# Reshaping an antibody against a DUF982 protein

The target was a DUF982 domain-containing protein from Aquamicrobium, possibly a single domain of it. The site was a mostly helical surface where glutamates lay among aromatic and other hydrophobic side chains.

Target sequence: MSTRTFDSPVFVKQSSGLIQEIACLEDALEFLYEWPGERRGPIHATALRACQKAFETDYPLAAARAAFVGFAKSSRILEDITATMPWSHVTSSTAGSARGA

Starting antibody Fv: VH: QVQLVQSGGEVKKPGASVKVSCKASGYTYGNLGISWVRQAPGQGLEWMGWIISDGGKTKYAQKVQGRVSMTIDTHTSTANMELRSLRSDDTAVYYCAKISHFPIGDILITNIDVWGQGTTVTVSS VL: DVVMTQSPLSLPVTLGQPASISCRSSQSLVLINGYTNLSWFQQRPGQSPRRLIYKVSTRASGVPDRFSGSGSGTDFTLKISRVEAEDVGVYYCMQSKGGTSTFGGGTKVEIK

Computed backbone of the complex, before any changes:
């Protein structure tokens, strides 16, 4: 198992409307690097820095997760899956299904 | 979910060029990464290179360096791979594959996730 | 360039029995903080490859739990705990250290 797994995954809404699971530091880094350049601001930069620092050093994984959550909130993509869809399953998808959550 | 749809198969003569297209759908991010992999008949997989749309950064396998060019059109989310000066041993199925990527120091960490359906290129006289 | 060596080249297996595929690299694949970028792909007859395992042991979404990956440094293993008929195909390991990628030569799994 990767030692960079978050204590709990972060769920984000993809541009397609599907829900994407961010379960580990690598998932967060990939998401942040795929984020459109014209939509990158200070909160994106903070999240990217925190996640890079946690990947490269012993910077706390929980702090990197919190920074990513702040980015997801500010970008209005954060999903609270437990509050809105108690019956739906949440799994890592293979690039997200076309159907919404 | 991301889907990759490739252009149709082609028959070419030695010395010609071929251009294989790969359209990503279900993807709206601004920094698309595509890897190209080929497979000669009855043979294994051979990595050819990757391209990242941000800055047009490329890396090519040494075996095809100088004969290959890769581009991405970010407006259409379409990658193109051109292989020039074709030889009979370039006969293969050519795959595109979406990569995820991030830099750590000077190293670009890449990971192949989704594959296209493949494009058969036949080089014969 | 990193050379990836797979064994065996051909692996006939009885249905329901375990299968084990080895992959060895010519140099360590370990990057910063133990990160190791080693993946396994399955190619069923007539199909495109699909990802089974990445980061040595992380199963890709939708991959059955009978598939597992392990190893470190230069030696890596893909295991199928109980082979099913749909597992017929060629399996490839791949490394991506240093910005380039190299595939192993492949292992053909077939039902005997």
């Amino acid at each position: 198992m990767s030692t960079r797994t978050f204590d709990s995954p972060v769920f984000v809404k993809q541009s397609s409307g599907l829900i994407q699971e961010i379960a580990c530091l690598e998932d967060a880094l990939e998401f942040l690097y795929e984020w459109p350049g014209e939509r990158r601001g200070p909160i994106h930069a903070t999240a990217l820095r925190a996640c890079q620092k946690a990947f490269e050093t012993d910077y706390p994984l929980a702090a990197a997760r919190a920074a990513f959550v702040g980015f997801a909130k500010s970008s209005r993509i954060l999903e609270d899956i437990t509050a809105t869809m108690p019956w739906s399953h949440v799994t890592s998808s293979t690039a997200g299904s076309a159907r919404g959550a | 979910q991301v889907q990759l749809v490739q252009s149709g198969g082609e028959v070419k003569k030695p010395g010609a060029s071929v251009k294989v297209s790969c359209k990503a759908s279900g993807y709206t991010y601004g920094n698309l990464g595509i890897s190209w992999v080929r497979q000669a008949p009855g043979q294994g997989l051979e990595w050819m290179g990757w391209i990242i749309s941000d800055g047009g950064k490329t890396k090519y396998a040494q075996k095809v360096q100088g004969r290959v060019s890769m581009t991405i059109d970010t407006h259409t989310s379409t990658a193109n791979m051109e292989l020039r000066s074709l030889r009979s041993d370039d006969t293969a199925v050519y795959y595109c594959a979406k990569i995820s990527h991030f830099p750590i120091g000077d190293i670009l960490i890449t990971n192949i996730d989704v594959w296209g359906q493949g494009t058969t290129v036949t080089v014969s006289s | 360039d990193v050379v990836m060596t797979q064994s065996p080249l051909s692996l006939p297996v009885t249905l329901g029995q375990p299968a084990s595929i080895s992959c060895r690299s010519s140099q360590s694949l370990v990057l910063i903080n133990g990160y190791t970028n080693l993946s396994w792909f399955q190619q069923r007859p007539g199909q495109s490859p699909r990802r089974l395992i990445y980061k040595v042991s992380t199963r890709a979404s939708g991959v059955p739990d009978r598939f597992s990956g392990s190893g470190s440094g230069t030696d890596f293993t893909l295991k199928i705990s109980r082979v099913e008929a749909e597992d017929v195909g060629v399996y490839y390991c791949m490394q991506s250290k240093g910005g380039t990628s190299t595939f192993g030569g492949g292992t053909k799994v077939e039902i005997k």

Every structure and binding effect described here was predicted by computation, not measured. Residues are numbered sequentially along each chain, without an antibody numbering scheme.

At the start, heavy F102 rested against target E26, L29, E30, Y33 and F55. Heavy K98 formed a salt bridge with target E34, and light K55 did the same with target E26. In each round, a script made swaps in the running best, and the result was compared with that design.

## The base of CDR-H3

Round 1 made the swap heavy D113S, at a position with no lasting target contact. The modelled interaction got stronger, and the swap was carried forward. Serine made no steady contact either, although light Y35 now leaned on target R4. Removing a negative charge may have suited this acidic site.

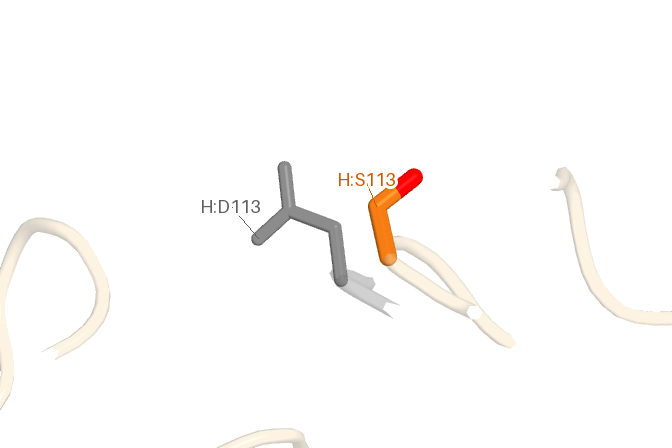
Heavy D113S, with the old side chain gray and the new one orange; target residues, blue in close-ups, are too distant to appear here. These views use one predicted model apiece and draw its polar contacts as dashes; the text goes by what most predictions agree on, which may be fewer bonds.

## CDR-H1 and the light-chain loops

Round 2 paired heavy N31K in CDR-H1 with light K55R in CDR-L2. The asparagine had hydrogen-bonded to the backbone of target Y33, and the lysine had lain against target E26 in a salt bridge. The modelled interaction became far weaker. Light R55 preserved the bridge, but heavy K31 lost the hydrogen bond and sat near the positive target R40. Some packing on target F55 and E56 also disappeared. Charge repulsion is a plausible cause, though neither swap was tested alone.

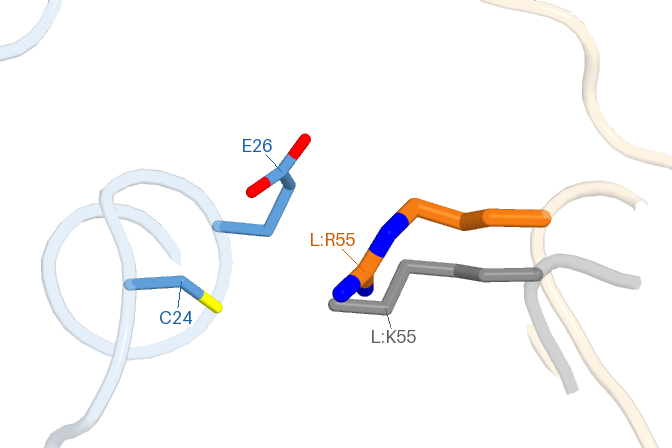
Light K55R beside target C24 and E26.

Round 3 combined heavy Y27Q with light Y35Q. The heavy tyrosine, in CDR-H1, had only grazed target S15, while the light one, in CDR-L1, had packed against target R4, E26 and F55. A much weaker predicted interaction followed. The antibody could not be placed reliably, so its new contacts were unknown. Losing the light-chain ring seems the likelier cause, given its broader contact.

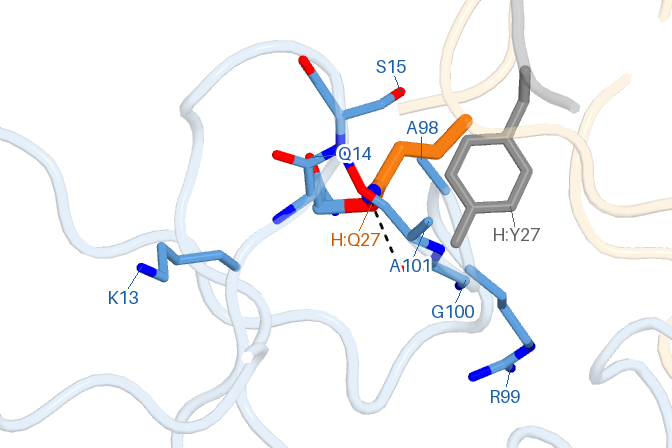
Heavy Y27Q with target K13, Q14, S15 and A98 through A101.

In round 4, light Y35N and light K55H replaced that same ring and the lysine paired with target E26. The modelled interaction weakened. Light N35 hydrogen-bonded to target R4 and the F55 backbone, and light N33 gained contacts with target E56 and T57. However, light H55 hardly reached target E26. The new polar contacts apparently could not repay the loss of both packing and a salt bridge at that glutamate.

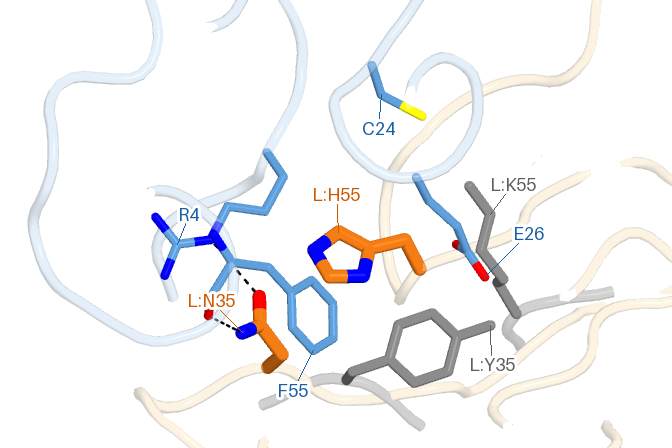
Light Y35N and K55H among target R4, C24, E26 and F55.

Round 5 tried light Y35R alone, again replacing the ring that lay on target R4, E26 and F55. Predicted binding fell sharply, and no trustworthy pose emerged. Arginine might seem a match for target E26, but it would also bring positive charge toward target R4. Every replacement tried here removed an aromatic face, which suggests that the ring's packing mattered.

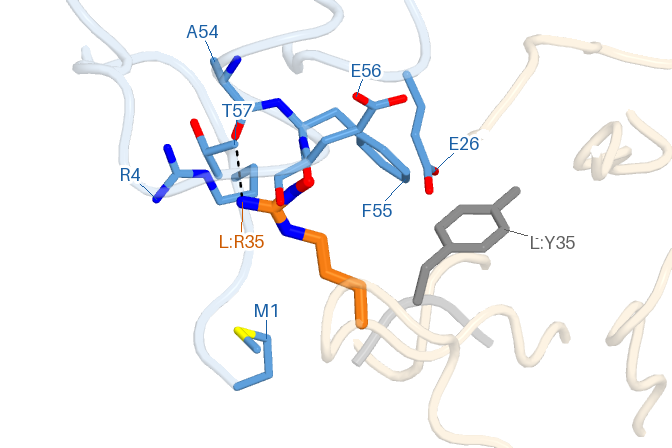
Light Y35R with target residues including R4, E26, F55 and E56.

Round 6 tested heavy Y27N, changing the tyrosine that brushed target S15. The modelled interaction stayed about the same, and the swap was not kept. Asparagine skimmed target Q14, S15 and S16, while heavy Y29 gained packing on target P36. This tolerance pointed toward light Y35Q as the trouble in round 3, without proving it.

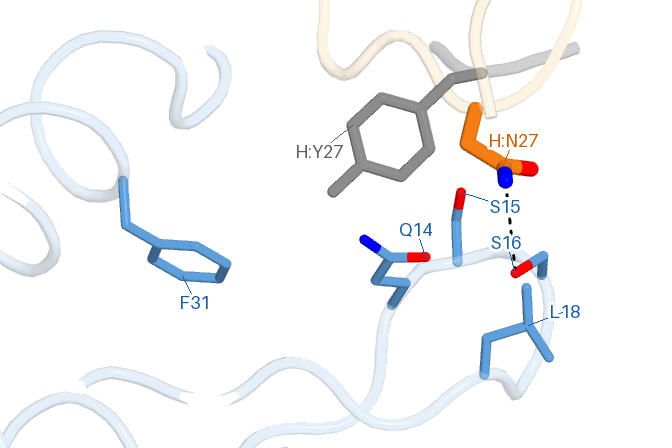
Heavy Y27N near target Q14, S15, S16, L18 and F31.

Round 7 introduced light N33D in CDR-L1. The asparagine had hydrogen-bonded to the backbone of target F55 and, through its own backbone, to target R4. The result was a far weaker modelled interaction. The bond to F55 vanished, the pose shifted, and light Y35 left target R4. Asparagine's amide can donate a hydrogen bond to a backbone carbonyl, whereas a charged aspartate cannot, which probably explains the cost.

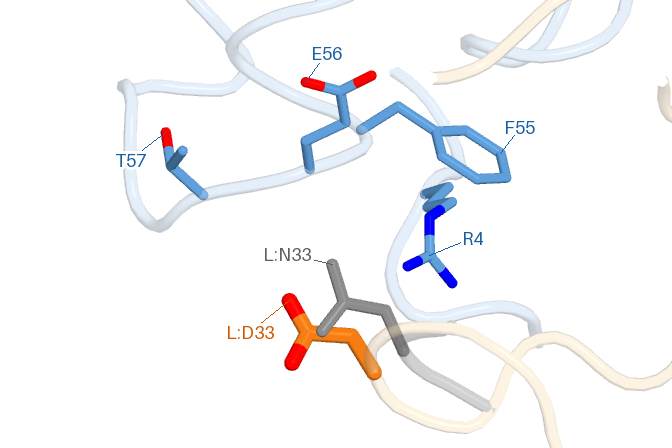
Light N33D beside target R4, F55, E56 and T57.

In round 8, heavy G30Y replaced a CDR-H1 glycine that had scarcely met target E34 and P36. The computed interaction got weaker, even though the tyrosine packed against P36. The contacts did not explain this; perhaps the loop needed glycine's flexibility.

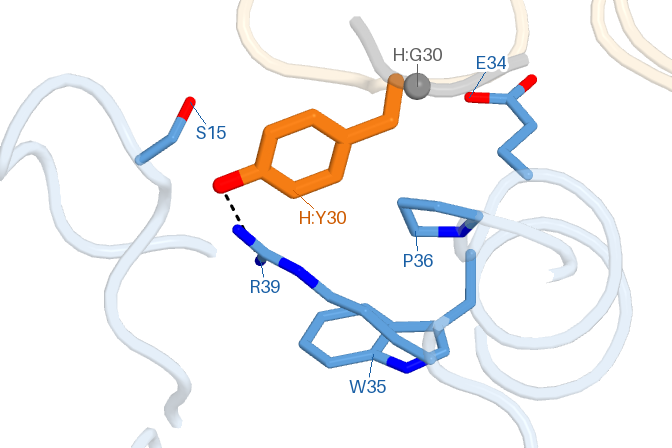
Heavy G30Y near target E34, W35 and P36, with the old binder laid onto the new pose.

## CDR-H3 and CDR-L3

Round 9 brought together heavy P103R and heavy T110S in CDR-H3. The proline had rested on target Y33, and the threonine had no persistent contact. The modelled interaction grew far stronger, and both swaps joined heavy D113S in the running best.

The backbone of heavy R103 hydrogen-bonded to target Q52, while heavy S110 found no steady partner. Elsewhere, heavy Y29 bonded to the backbone of target K13 and packed against target Q14 and F31. A freer loop or added positive charge may have helped, but the credit could not be divided between the swaps.

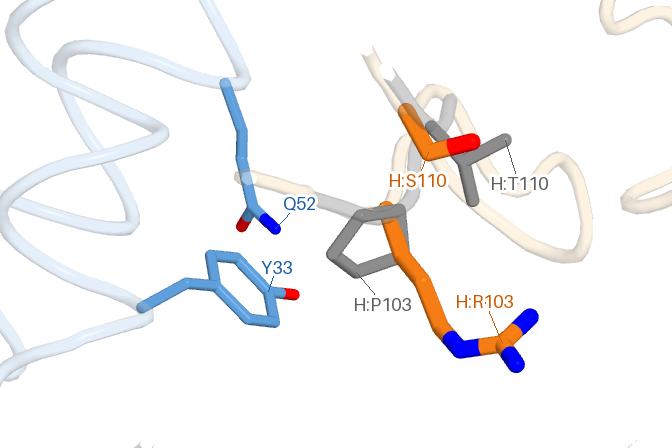
Heavy P103R and T110S with target Y33 and Q52.

Round 10 made heavy H101R, where histidine had lightly touched target L29, E30 and Y33. This weakened the predicted interaction greatly. Arginine only grazed target E30 and Y33 and formed no salt bridge. The contacts left the loss unexplained, but positive charge near a glutamate was evidently not enough.

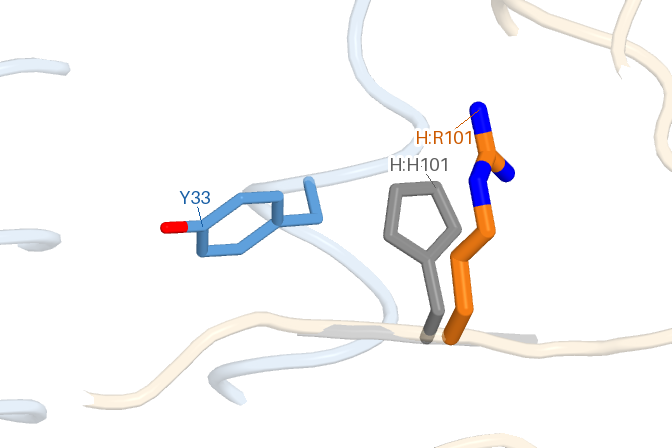
Heavy H101R next to target Y33.

Round 11 placed light G99E in CDR-L3, where glycine had made no regular contact with the target. The modelled interaction strengthened, and the swap entered the running best. Glutamate had no steady contact either, and heavy Y29 lost its packing on target Q14, so the contacts offered no explanation. A gain from added negative charge also cautioned against reading round 1 as a simple matter of net charge.

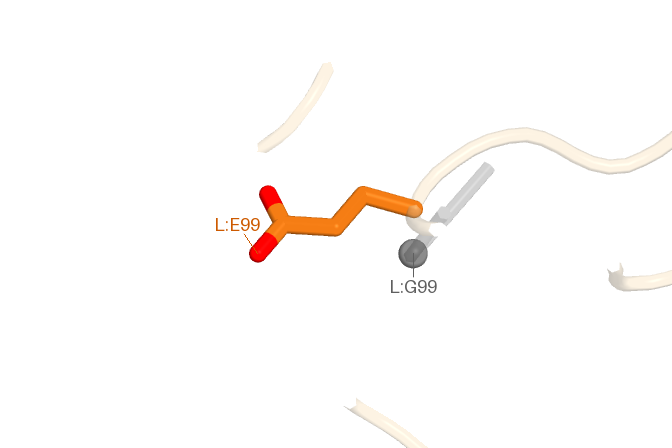
Light G99E, with no target residue near enough to be drawn.

## The heavy loops along the target helices

Round 12 tried heavy I104T, changing a CDR-H3 isoleucine nestled against target Q52, F55 and E56. The modelled interaction came out much weaker. Threonine kept the packing on F55 and E56 and added a hydrogen bond to E56, but lost Q52. Hydrogen bonds from heavy Y29 to target K13 and from heavy S100 to target E34 also went. The smaller, more polar side chain probably filled this patch less well.

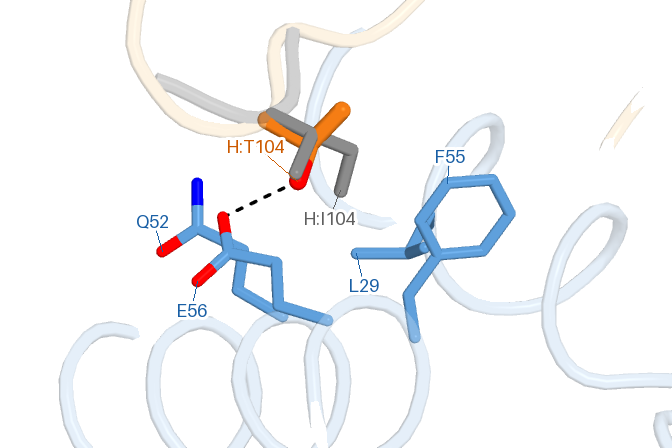
Heavy I104T among target L29, Q52, F55 and E56.

In round 13, heavy G105A added a methyl group to the neighbouring glycine, which had been in marginal contact with target E56. Predicted binding weakened. The alanine's backbone hydrogen-bonded to E56, but heavy I109 came off target F55, and heavy S100 lost its bond to target E34. Even a small side chain may have altered the loop's shape.

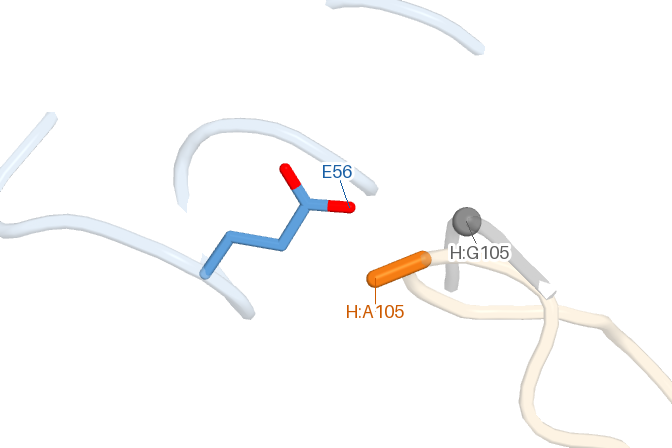
Heavy G105A beside target E56.

Round 14 coupled heavy R103P with light S96N in CDR-L3. The arginine's backbone had bonded to target Q52, while the serine had no stable contact. The computed interaction was far weaker. Proline kept the Q52 bond and regained target Y33, yet heavy S100 lost its bond to target E34 and heavy I109 its packing on target F55. Together with round 9, this suggested a preference for arginine over proline, although a second swap clouded both comparisons.

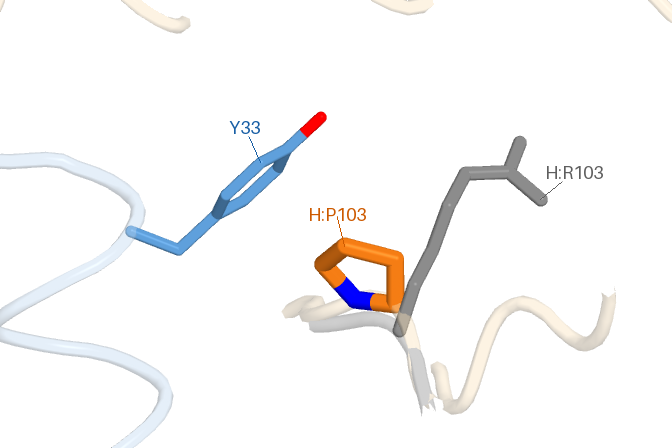
Heavy R103P against target Y33.

Round 15 applied heavy I104N to the isoleucine lying on target Q52, F55 and E56. The modelled interaction weakened markedly. Asparagine retained F55 and E56 but not Q52. The same hydrogen bonds went as in round 12, along with that from light N33 to target R4. A polar amide was apparently a poor substitute for a hydrocarbon of similar size.

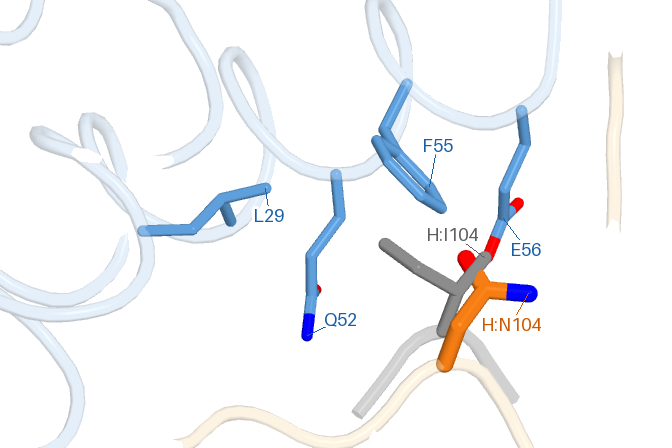
Heavy I104N with target L29, Q52, F55 and E56.

Round 16 offered that patch of target Q52, F55 and E56 a larger side chain through heavy I104Y. Again, the predicted interaction became far weaker. The pose moved, Q52 packing was lost, and heavy H101 left target Y33. Heavy Y27 gained a hydrogen bond to target E34, but heavy Y29 and S100 lost theirs to target K13 and E34. Since threonine, asparagine and tyrosine all fared badly, the position probably needed isoleucine's shape as well as its hydrophobicity.

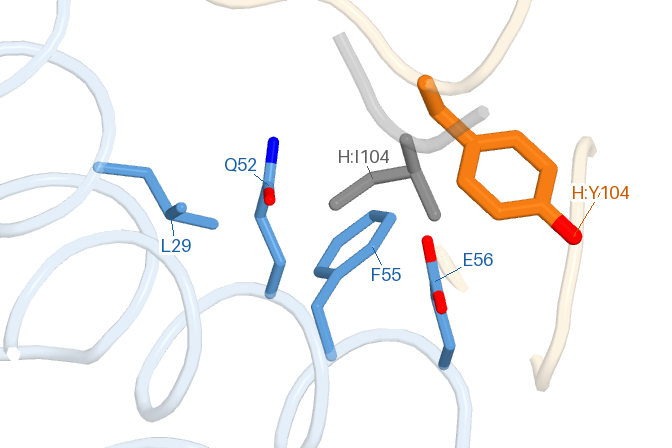
Heavy I104Y near target L29, Q52, F55 and E56.

Round 17 combined heavy N31W and heavy I109F. The asparagine had bonded to the backbone of target Y33 and packed against target E34, while the CDR-H3 isoleucine had rested on target F55. The modelled interaction got weaker. Phenylalanine kept the F55 contact, but tryptophan lost the hydrogen bond and only brushed E34. New contacts from heavy Y29 to target Q14 and from heavy N111 to target E30 did not compensate. As in round 2, the missing backbone bond was a plausible cause that was never isolated.

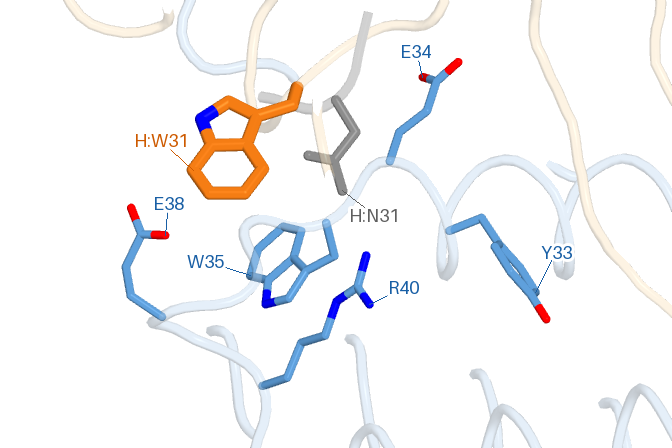
Heavy N31W near target Y33, E34, W35, E38 and R40.

## The interface as a whole

The best design carried heavy P103R, T110S and D113S, together with light G99E. Its modelled interaction was far stronger than that of the starting antibody, and its interface was predicted with confidence.

Final antibody Fv: VH: QVQLVQSGGEVKKPGASVKVSCKASGYTYGNLGISWVRQAPGQGLEWMGWIISDGGKTKYAQKVQGRVSMTIDTHTSTANMELRSLRSDDTAVYYCAKISHFRIGDILISNISVWGQGTTVTVSS VL: DVVMTQSPLSLPVTLGQPASISCRSSQSLVLINGYTNLSWFQQRPGQSPRRLIYKVSTRASGVPDRFSGSGSGTDFTLKISRVEAEDVGVYYCMQSKGETSTFGGGTKVEIK

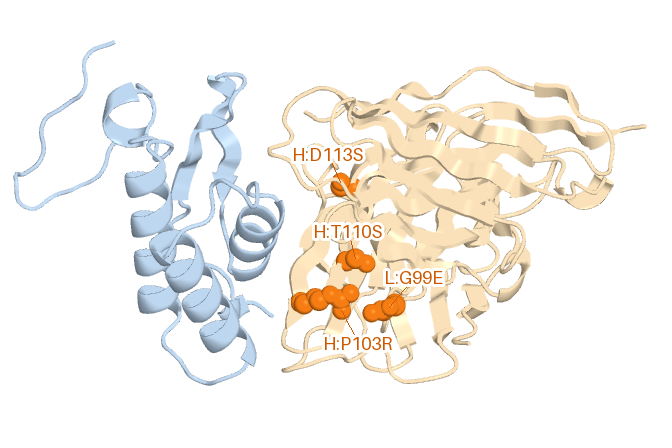
The final complex, with the target pale blue, the binder pale orange and the side chains that differ from the start as orange spheres.

The predictions favored a hydrophobic centre built around target F55. The aromatic heavy F102, never varied, reached from there to target Y33. Heavy position 104 did best with a branched, nonpolar isoleucine, and light position 35 with a tyrosine ring. Heavy I109 and light I32 completed the packing.

Around that centre, the favored designs kept neutral amides at light N33 and heavy N31 to bond with the target backbone. Light K55 and heavy K98 supplied positive partners for target E26 and E34, while heavy Y29 covered target F31, W35 and P36. The predictions also preferred heavy R103 with S110 as a pair, plus heavy S113 and light E99 outside the direct contacts.

They disfavored an acid at light 33, arginine at heavy 101, the larger residues tried at heavy G30 and G105, and trading well-fitted packing for an extra hydrogen bond.